Side-chain replacements in a nanobody against a Thermoprotei B box protein

Target, a B box-type domain-containing protein from Thermoprotei: MAFKTRLCDICESRPAVLKCPSCGRWVCEEDFDYSKNLCVVCASTLCEICGLRPSIGYCRVCGRVGCEECLIQESTVSYVCRECAERLGLRLNSKRYRFRLK

Starting nanobody (VHH): QVQLVESGGGMVQPGGSLRLSCAASGFTYSAYKDSWVRRAPGKGPEWVSTINSVINMAYYADSVKGRFTISRDNAKNTLYLQMNSLKPEDTALYYCARRRLGSSSGGKYEHWGQGTQVTVSS

The two are predicted to dock like this:
């Protein structure tokens, strides 16, 4: 019984049934995000704005984590998302031409 | 039933300190982000700080960096906000909020407390 019942690496309460392909954690069904095929920890590192790419940081105004396409670098140590930059009237360098590369 | 209950607010002079607590109960998941959000008189919600329960990483709004510290006590299932060098601008109703990791909610918090009042006045 014990050698066949591995507990989830995140909740430590439920049986682990899946291995995250990114971090290698063994997790229960509740701690696996099937839509992203990742454990919930790894899934939470994706951009909260677009959901497509890994996050590189967070918006200092709203707190959302975001990817290099969704965050605008404000300084060497801070980012602001486009929505918050527009709401506050900030003048920032645009990385928009990166979206046009194919 | 899930519940978040804030406490520790009060009146303090500028330059003073307070520690807010947020007791969590009834949650069945262990992977989440906890945040402090505040609402000053006549203003909308303003994010203050967030901590990730799994990797224990914390981050802060510019207005509070160096003055506020977010932390968790996992044994007590309690979130804290240590507020030092308080300013009149910090006067607000402070809420704690929790969001489950891996949610498709677009980063929005699913559970909120009722708030604790912090008043900084000379």
């Amino acid at each position: 019984m014990a050698f066949k019942t591995r507990l989830c690496d995140i909740c430590e309460s439920r049986p682990a049934v899946l291995k995250c392909p990114s971090c290698g954690r063994w997790v229960c069904e509740e701690d696996f995000d099937y839509s992203k095929n990742l454990c919930v920890v790894c899934a939470s590192t994706l951009c909260e704005i677009c959901g497509l790419r890994p996050s590189i940081g967070y918006c200092r105004v709203c707190g959302r984590v975001g990817c290099e396409e969704c965050l605008i670098q404000e300084s060497t140590v801070s980012y602001v998302c486009r929505e918050c930059a527009e709401r506050l009237g900030l003048r920032l360098n645009s990385k928009r031409y990166r979206f046009r590369l194919k | 039933q899930v519940q978040l209950v804030e406490s520790g607010g009060g009146m303090v002079q500028p330059g003073g300190s307070l520690r807010l607590s947020c007791a969590a109960s009834g949650f069945t998941y262990s992977a989440y982000k906890d945040s402090w959000v505040r609402r000053a008189p006549g203003k909308g919600p303003e994010w203050v700080s967030t901590i990730n329960s799994v990797i224990n990483m914390a981050y802060y709004a510019d207005s509070v960096k160096g003055r506020f510290t977010i932390s968790r006590d996992n044994a007590k299932n309690t979130l804290y906000l240590q507020m030092n060098s308080l300013k009149p601008e910090d006067t607000a109703l402070y809420y704690c909020a929790r969001r489950r990791l891996g949610s498709s909610s677009g980063g929005k918090y699913e559970h909120w407390g009722q708030g604790t009042q912090v008043t900084v006045s000379s």

The site combined a helical patch (target Val40, Val41, Ser44), a strand surface (target Tyr58, Gly63, Val65) and acidic loop residues (target Glu30, Glu48). None of these nanobodies was made or assayed, so all structures and binding effects are predictions.

Numbering is sequential along each chain rather than following an antibody scheme, and residues belong to the binder unless marked as the target's. Each candidate was built on and compared with the parent, meaning the best design up to that point.

Candidate 1. The Y59R/L101Q variant was predicted to bind worse. In the parent, CDR2 Tyr59 lay against target Tyr58 and Val65 and hydrogen-bonded to the target's Gly63 backbone, while CDR3 Leu101 covered target Val40 and Ser44. More polar side chains may have suited these patches poorly, but the variant could not be placed reliably.

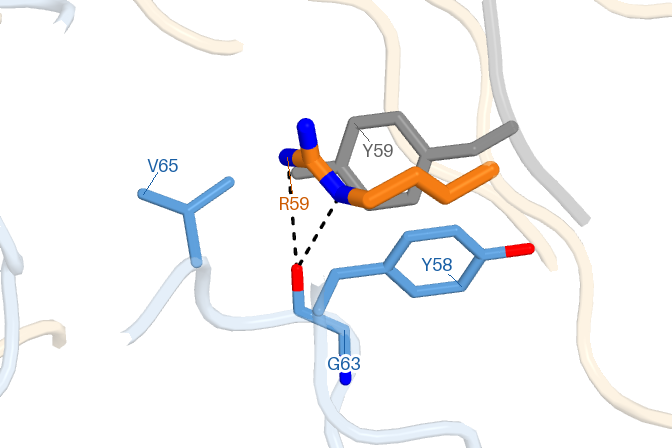
Y59R beside target Tyr58, Gly63 and Val65, with the old side chain gray, the new one orange and target residues blue. The close-ups each come from a single predicted structure, whose polar contacts are dashed; the description keeps to bonds found in a majority of the models.

Candidate 2. For A31M, the prediction was a loss of affinity. Ala31 in CDR1 had only grazed target Ile10 and Val40. Methionine may have been too long for that space, although there was no trustworthy model of the complex to confirm it.

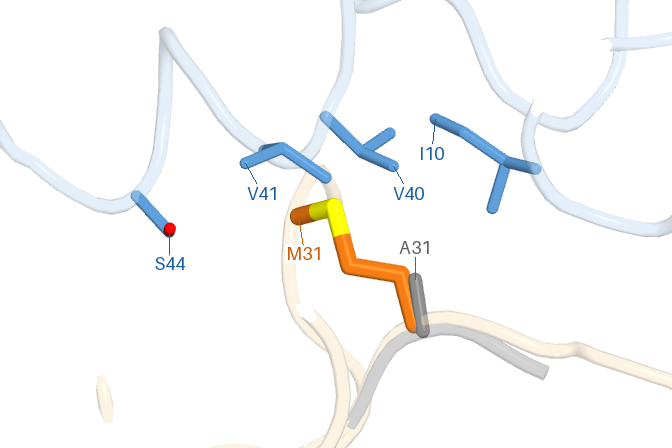
A31M laid onto the parent's pose, near target Ile10, Val40, Val41 and Ser44.

Candidate 3. Computed affinity after S30L/A31F/V54W/L101H came out lower. Ser30 and Ala31 had sat lightly by target Ile10, with Val54 against target Val41 and Leu101 against target Val40 and Ser44. Three new rings around one helix could have crowded it, but the binding geometry was uncertain and no single replacement could be blamed.

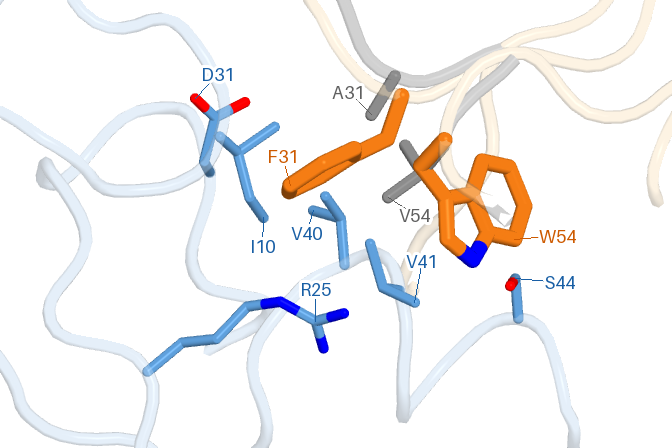
V54W and A31F laid onto the parent's pose, with target Ile10, Val40 and Val41 among the neighbors.

Candidate 4. The modelled interaction was essentially unaffected by S30T/R99G/G107Y/E110D. Gly99 gave up a salt bridge to target Glu48, while Tyr107 settled against target Glu48 and Arg64, its backbone hydrogen-bonding to the latter. Thr30 met target Cys11, and position 110 stayed out of contact. Gains and losses may have cancelled, and the parent was kept.

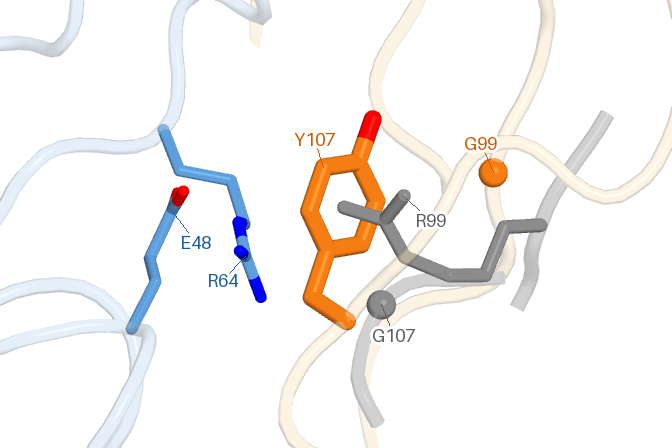
G107Y and R99G with target Glu48 and Arg64.

Candidate 5. Relative to the parent, T28S left predicted affinity about level. Both threonine and serine at this CDR1 position merely brushed target Arg14, so the missing methyl group apparently mattered little. The replacement was not carried forward.

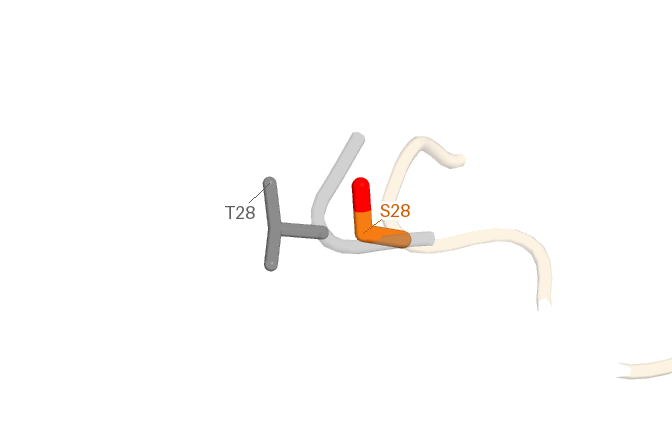
T28S, with no target residue close enough to draw.

Candidate 6. The L101Y/G102P variant's affinity was expected to rise above the parent's. Tyr101 kept leucine's contacts with target Val40 and Ser44, and Pro102 rested on target Asp33, which glycine had hardly reached. Ala31 and Val54 also gained packing against target Val40, as did framework Trp47 against target Val61. A broader side chain and a stiffer CDR3 may together have improved the fit. This became the parent.

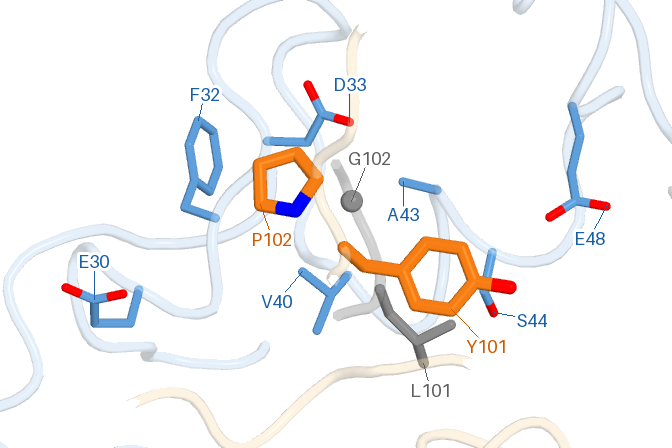
L101Y and G102P amid target residues including Asp33, Val40 and Ser44.

Candidate 7. The S53G/G107D/Y109P/E110D variant was predicted to bind better. Asp107 in CDR3 lay against target Arg64 and formed a salt bridge with it, whereas the other three positions made no lasting contact. Asn52 gained a hydrogen bond to target Ser44 and Pro102 reached target Val40, although Thr28 lost a backbone hydrogen bond to target Arg14 and Tyr59 lost its hold on target Gly63. The new charge pair was a plausible cause, but it was never tried alone. All four replacements were carried forward.

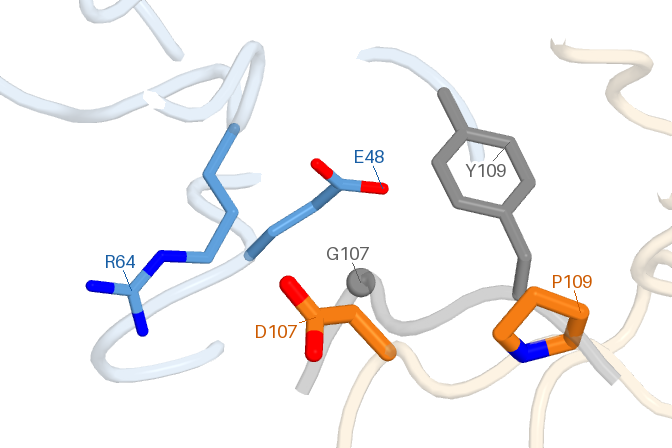
G107D and Y109P with target Glu48 and Arg64.

Candidate 8. For A58I, the computed outcome was weaker binding. Neither residue at this CDR2 position engaged the target, but the hydrogen bond from Asn52 to target Ser44 disappeared. The bulkier, branched side chain may have disturbed the loop indirectly.

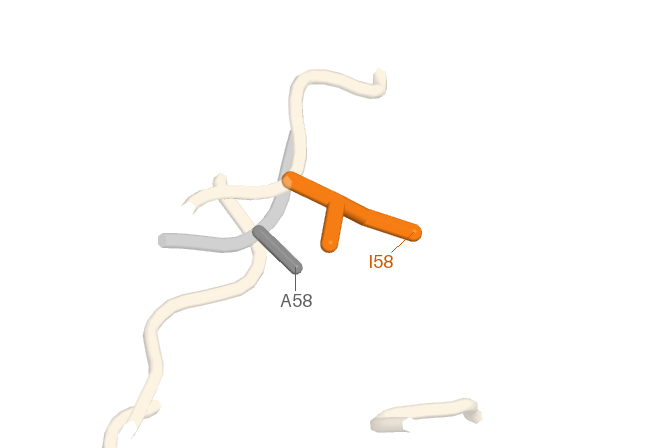
A58I, with no target residue within drawing range.

Candidate 9. Predicted affinity following T28D/Y29Q/Y101Q/D107W turned out lower. Gln101 still touched target Ser44, but both it and Pro102 were now off target Val40. Trp107 traded the salt bridge with target Arg64 for packing against target Cys62. The nanobody shifted, Asn52 found the target's Ser44 backbone, and Asp28 and Gln29 made no stable contact. Losing both nonpolar cover and a charge pair likely outweighed the additions.

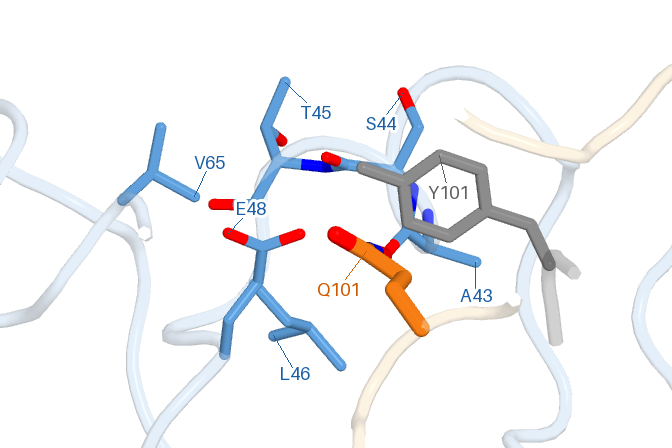
Y101Q with the parent laid onto the new pose, near target Ala43, Ser44, Thr45 and Glu48.

Candidate 10. With Y59V, the modelled interaction suffered. Tyrosine had spanned target Tyr58 and Val65, whereas valine reached only the first. Framework Asp62 also came close to the like charge of target Glu74. A new hydrogen bond from Tyr101 to the target's Ser44 backbone seemingly did not compensate.

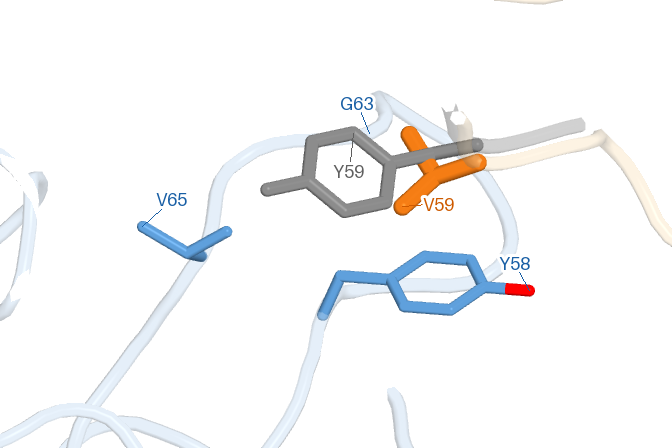
Y59V facing target Tyr58, Gly63 and Val65.

Candidate 11. Against the parent, S30Y/Y59L lowered predicted affinity. Leucine, like valine, held target Tyr58 but missed target Val65, and Asp62 again approached target Glu74. Tyr30 found no steady partner, and Asn52 lost its bond to target Ser44. Together with candidate 10, this suggested that position 59 needed the reach of a flat ring as well as hydrophobicity.

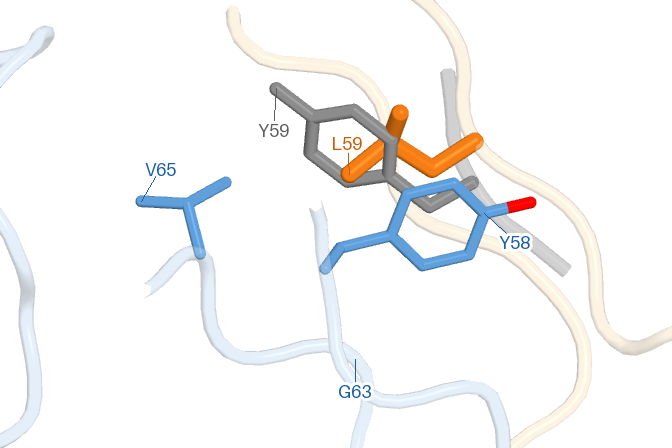
Y59L facing target Tyr58, Gly63 and Val65.

Candidate 12. The Y29I/S30R variant's affinity was expected to stay about level. Where serine had only skimmed target Asp31 and Arg14, Arg30 formed a salt bridge with the aspartate but sat near the arginine, so attraction and repulsion may have balanced. Ile29 lost a faint contact with target Glu30, and Pro102 moved from target Val40 to target Lys36. The parent stayed.

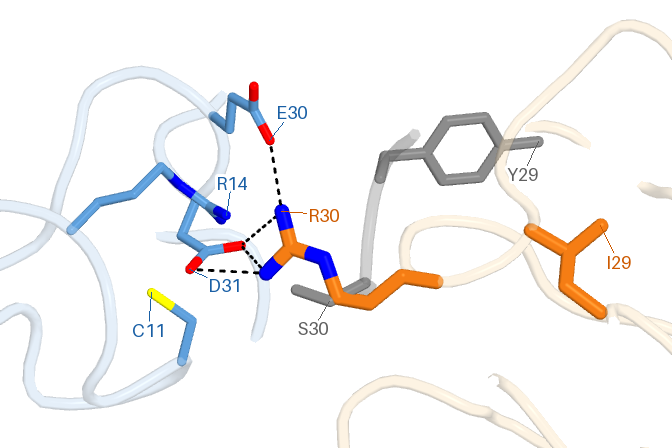
S30R and Y29I near target Cys11, Arg14, Glu30 and Asp31.

Candidate 13. The Y101L/P102G variant was predicted to bind about as well as the parent. Leu101 retained target Val40 but not target Ser44, and Gly102 made only glancing contacts. Meanwhile Tyr29 gained packing against target Arg14 and Glu30, and Ile55 against target Ser44, perhaps making up the difference. This exactly reversed candidate 6, so that pair's benefit apparently depended on the surrounding sequence. Tyr101 and Pro102 were kept.

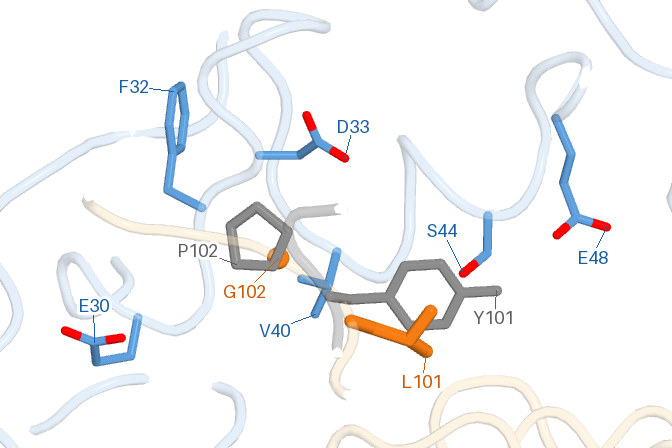
P102G and Y101L amid target residues including Asp33, Val40 and Ser44.

Candidate 14. For V54L, the prediction was a gain of affinity. Both side chains at this CDR2 position sat against target Val40 and Val41. With the partners unchanged, the likeliest explanation was that leucine's extra reach let it fit the two valines more snugly. This became the parent.

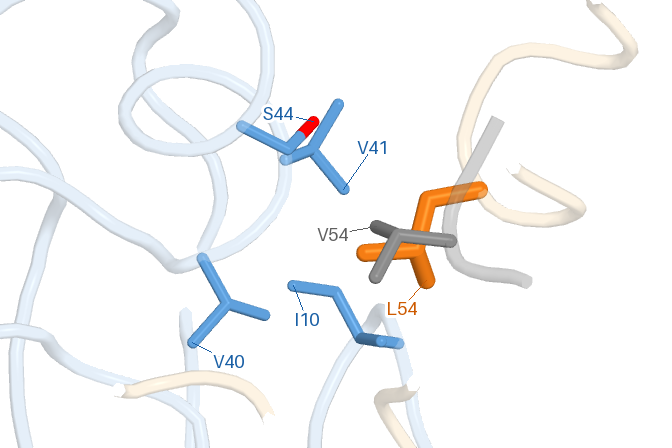
V54L beside target Ile10, Val40, Val41 and Ser44.

Candidate 15. Computed affinity after T28S/L54V/R99K/S104G came out lower. Val54 still met target Val40 and Val41, Ser28 and Lys99 lost marginal contacts with target Glu30 and Glu48 respectively, and position 104 remained uninvolved. Undoing the leucine probably contributed, given candidate 14, though the other replacements could also have played a part.

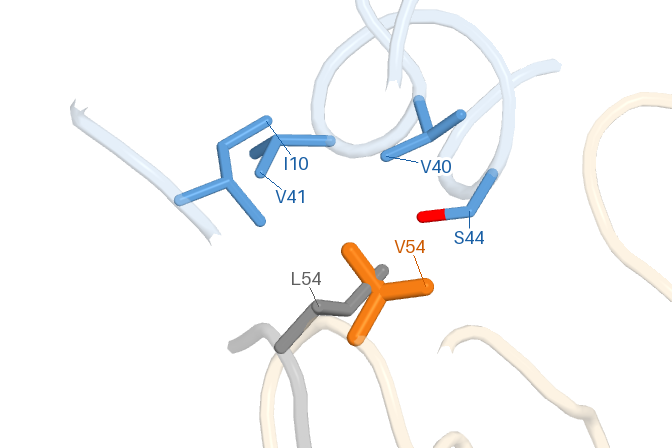
L54V beside target Ile10, Val40, Val41 and Ser44.

Candidate 16. With K33Y/P102W, the predicted interaction suffered badly. Lys33 in CDR1 had formed a salt bridge with target Glu48. Tyrosine leaned on that glutamate and hydrogen-bonded to the target's Ser44 backbone, but offered no countercharge. Trp102 left target Asp33 and Val40 for target Glu48, Cys50 and Gly51. Although Tyr101 picked up target Ala43, Asp62 lost its packing and salt bridge with target Arg60. Two broken charge pairs and a bulkier CDR3 could explain the large drop, but the replacements were not tried separately.

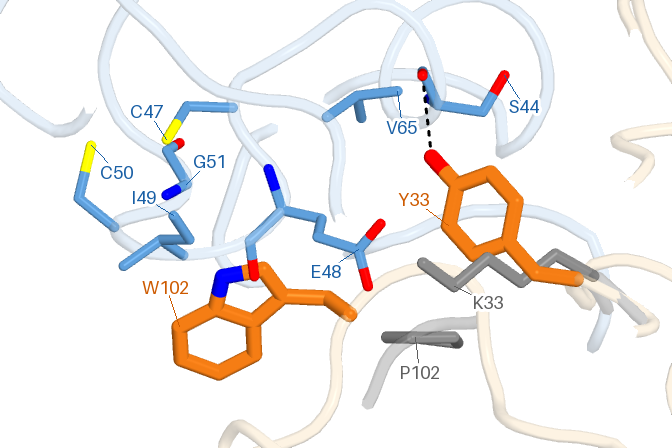
P102W and K33Y with the parent laid onto the new pose, near target Ser44, Glu48, Cys50 and Gly51.

The best design overall was candidate 14, carrying S53G/V54L/L101Y/G102P/G107D/Y109P/E110D. It was predicted to bind far better than the starting nanobody, and its interface was modelled with confidence.

Final sequence: QVQLVESGGGMVQPGGSLRLSCAASGFTYSAYKDSWVRRAPGKGPEWVSTINGLINMAYYADSVKGRFTISRDNAKNTLYLQMNSLKPEDTALYYCARRRYPSSSGDKPDHWGQGTQVTVSS

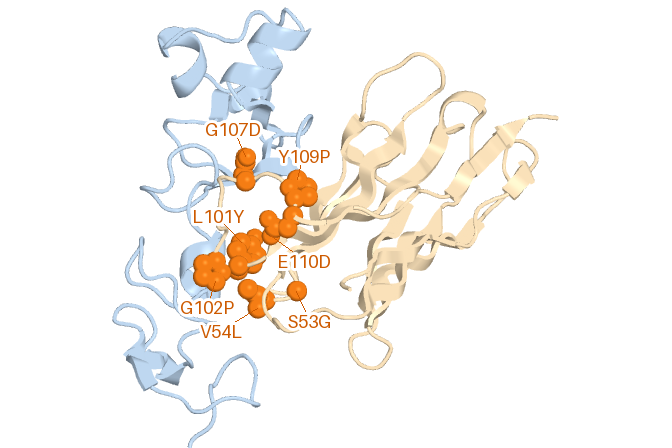
The whole final complex, with the target pale blue, the binder pale orange and side chains that differ from the start as orange spheres.

The predictions favored close, largely nonpolar cover over target Val40 and Val41, supplied by a small Ala31, Leu54, Tyr101 and Pro102. Leucine at 54 was the only gain traced to a single replacement, while leucine and glycine at 101 and 102 served about as well in a later background. On the strand surface, the models favored aromatic rings, with Trp47 lying across target Tyr58 and the adjoining loop and Tyr59 bridging target Tyr58 and Val65.

Around those patches, the preferred design paired Lys33 with target Glu48, Asp62 with target Arg60, Asp107 with target Arg64, and Asn52 with target Ser44. The predictions argued against aliphatic residues at 59 and extra bulk at 31 or 58. On the weaker evidence of combined replacements, they also disfavored glutamine at 101 and trading the charges at 33 or 107 for large rings.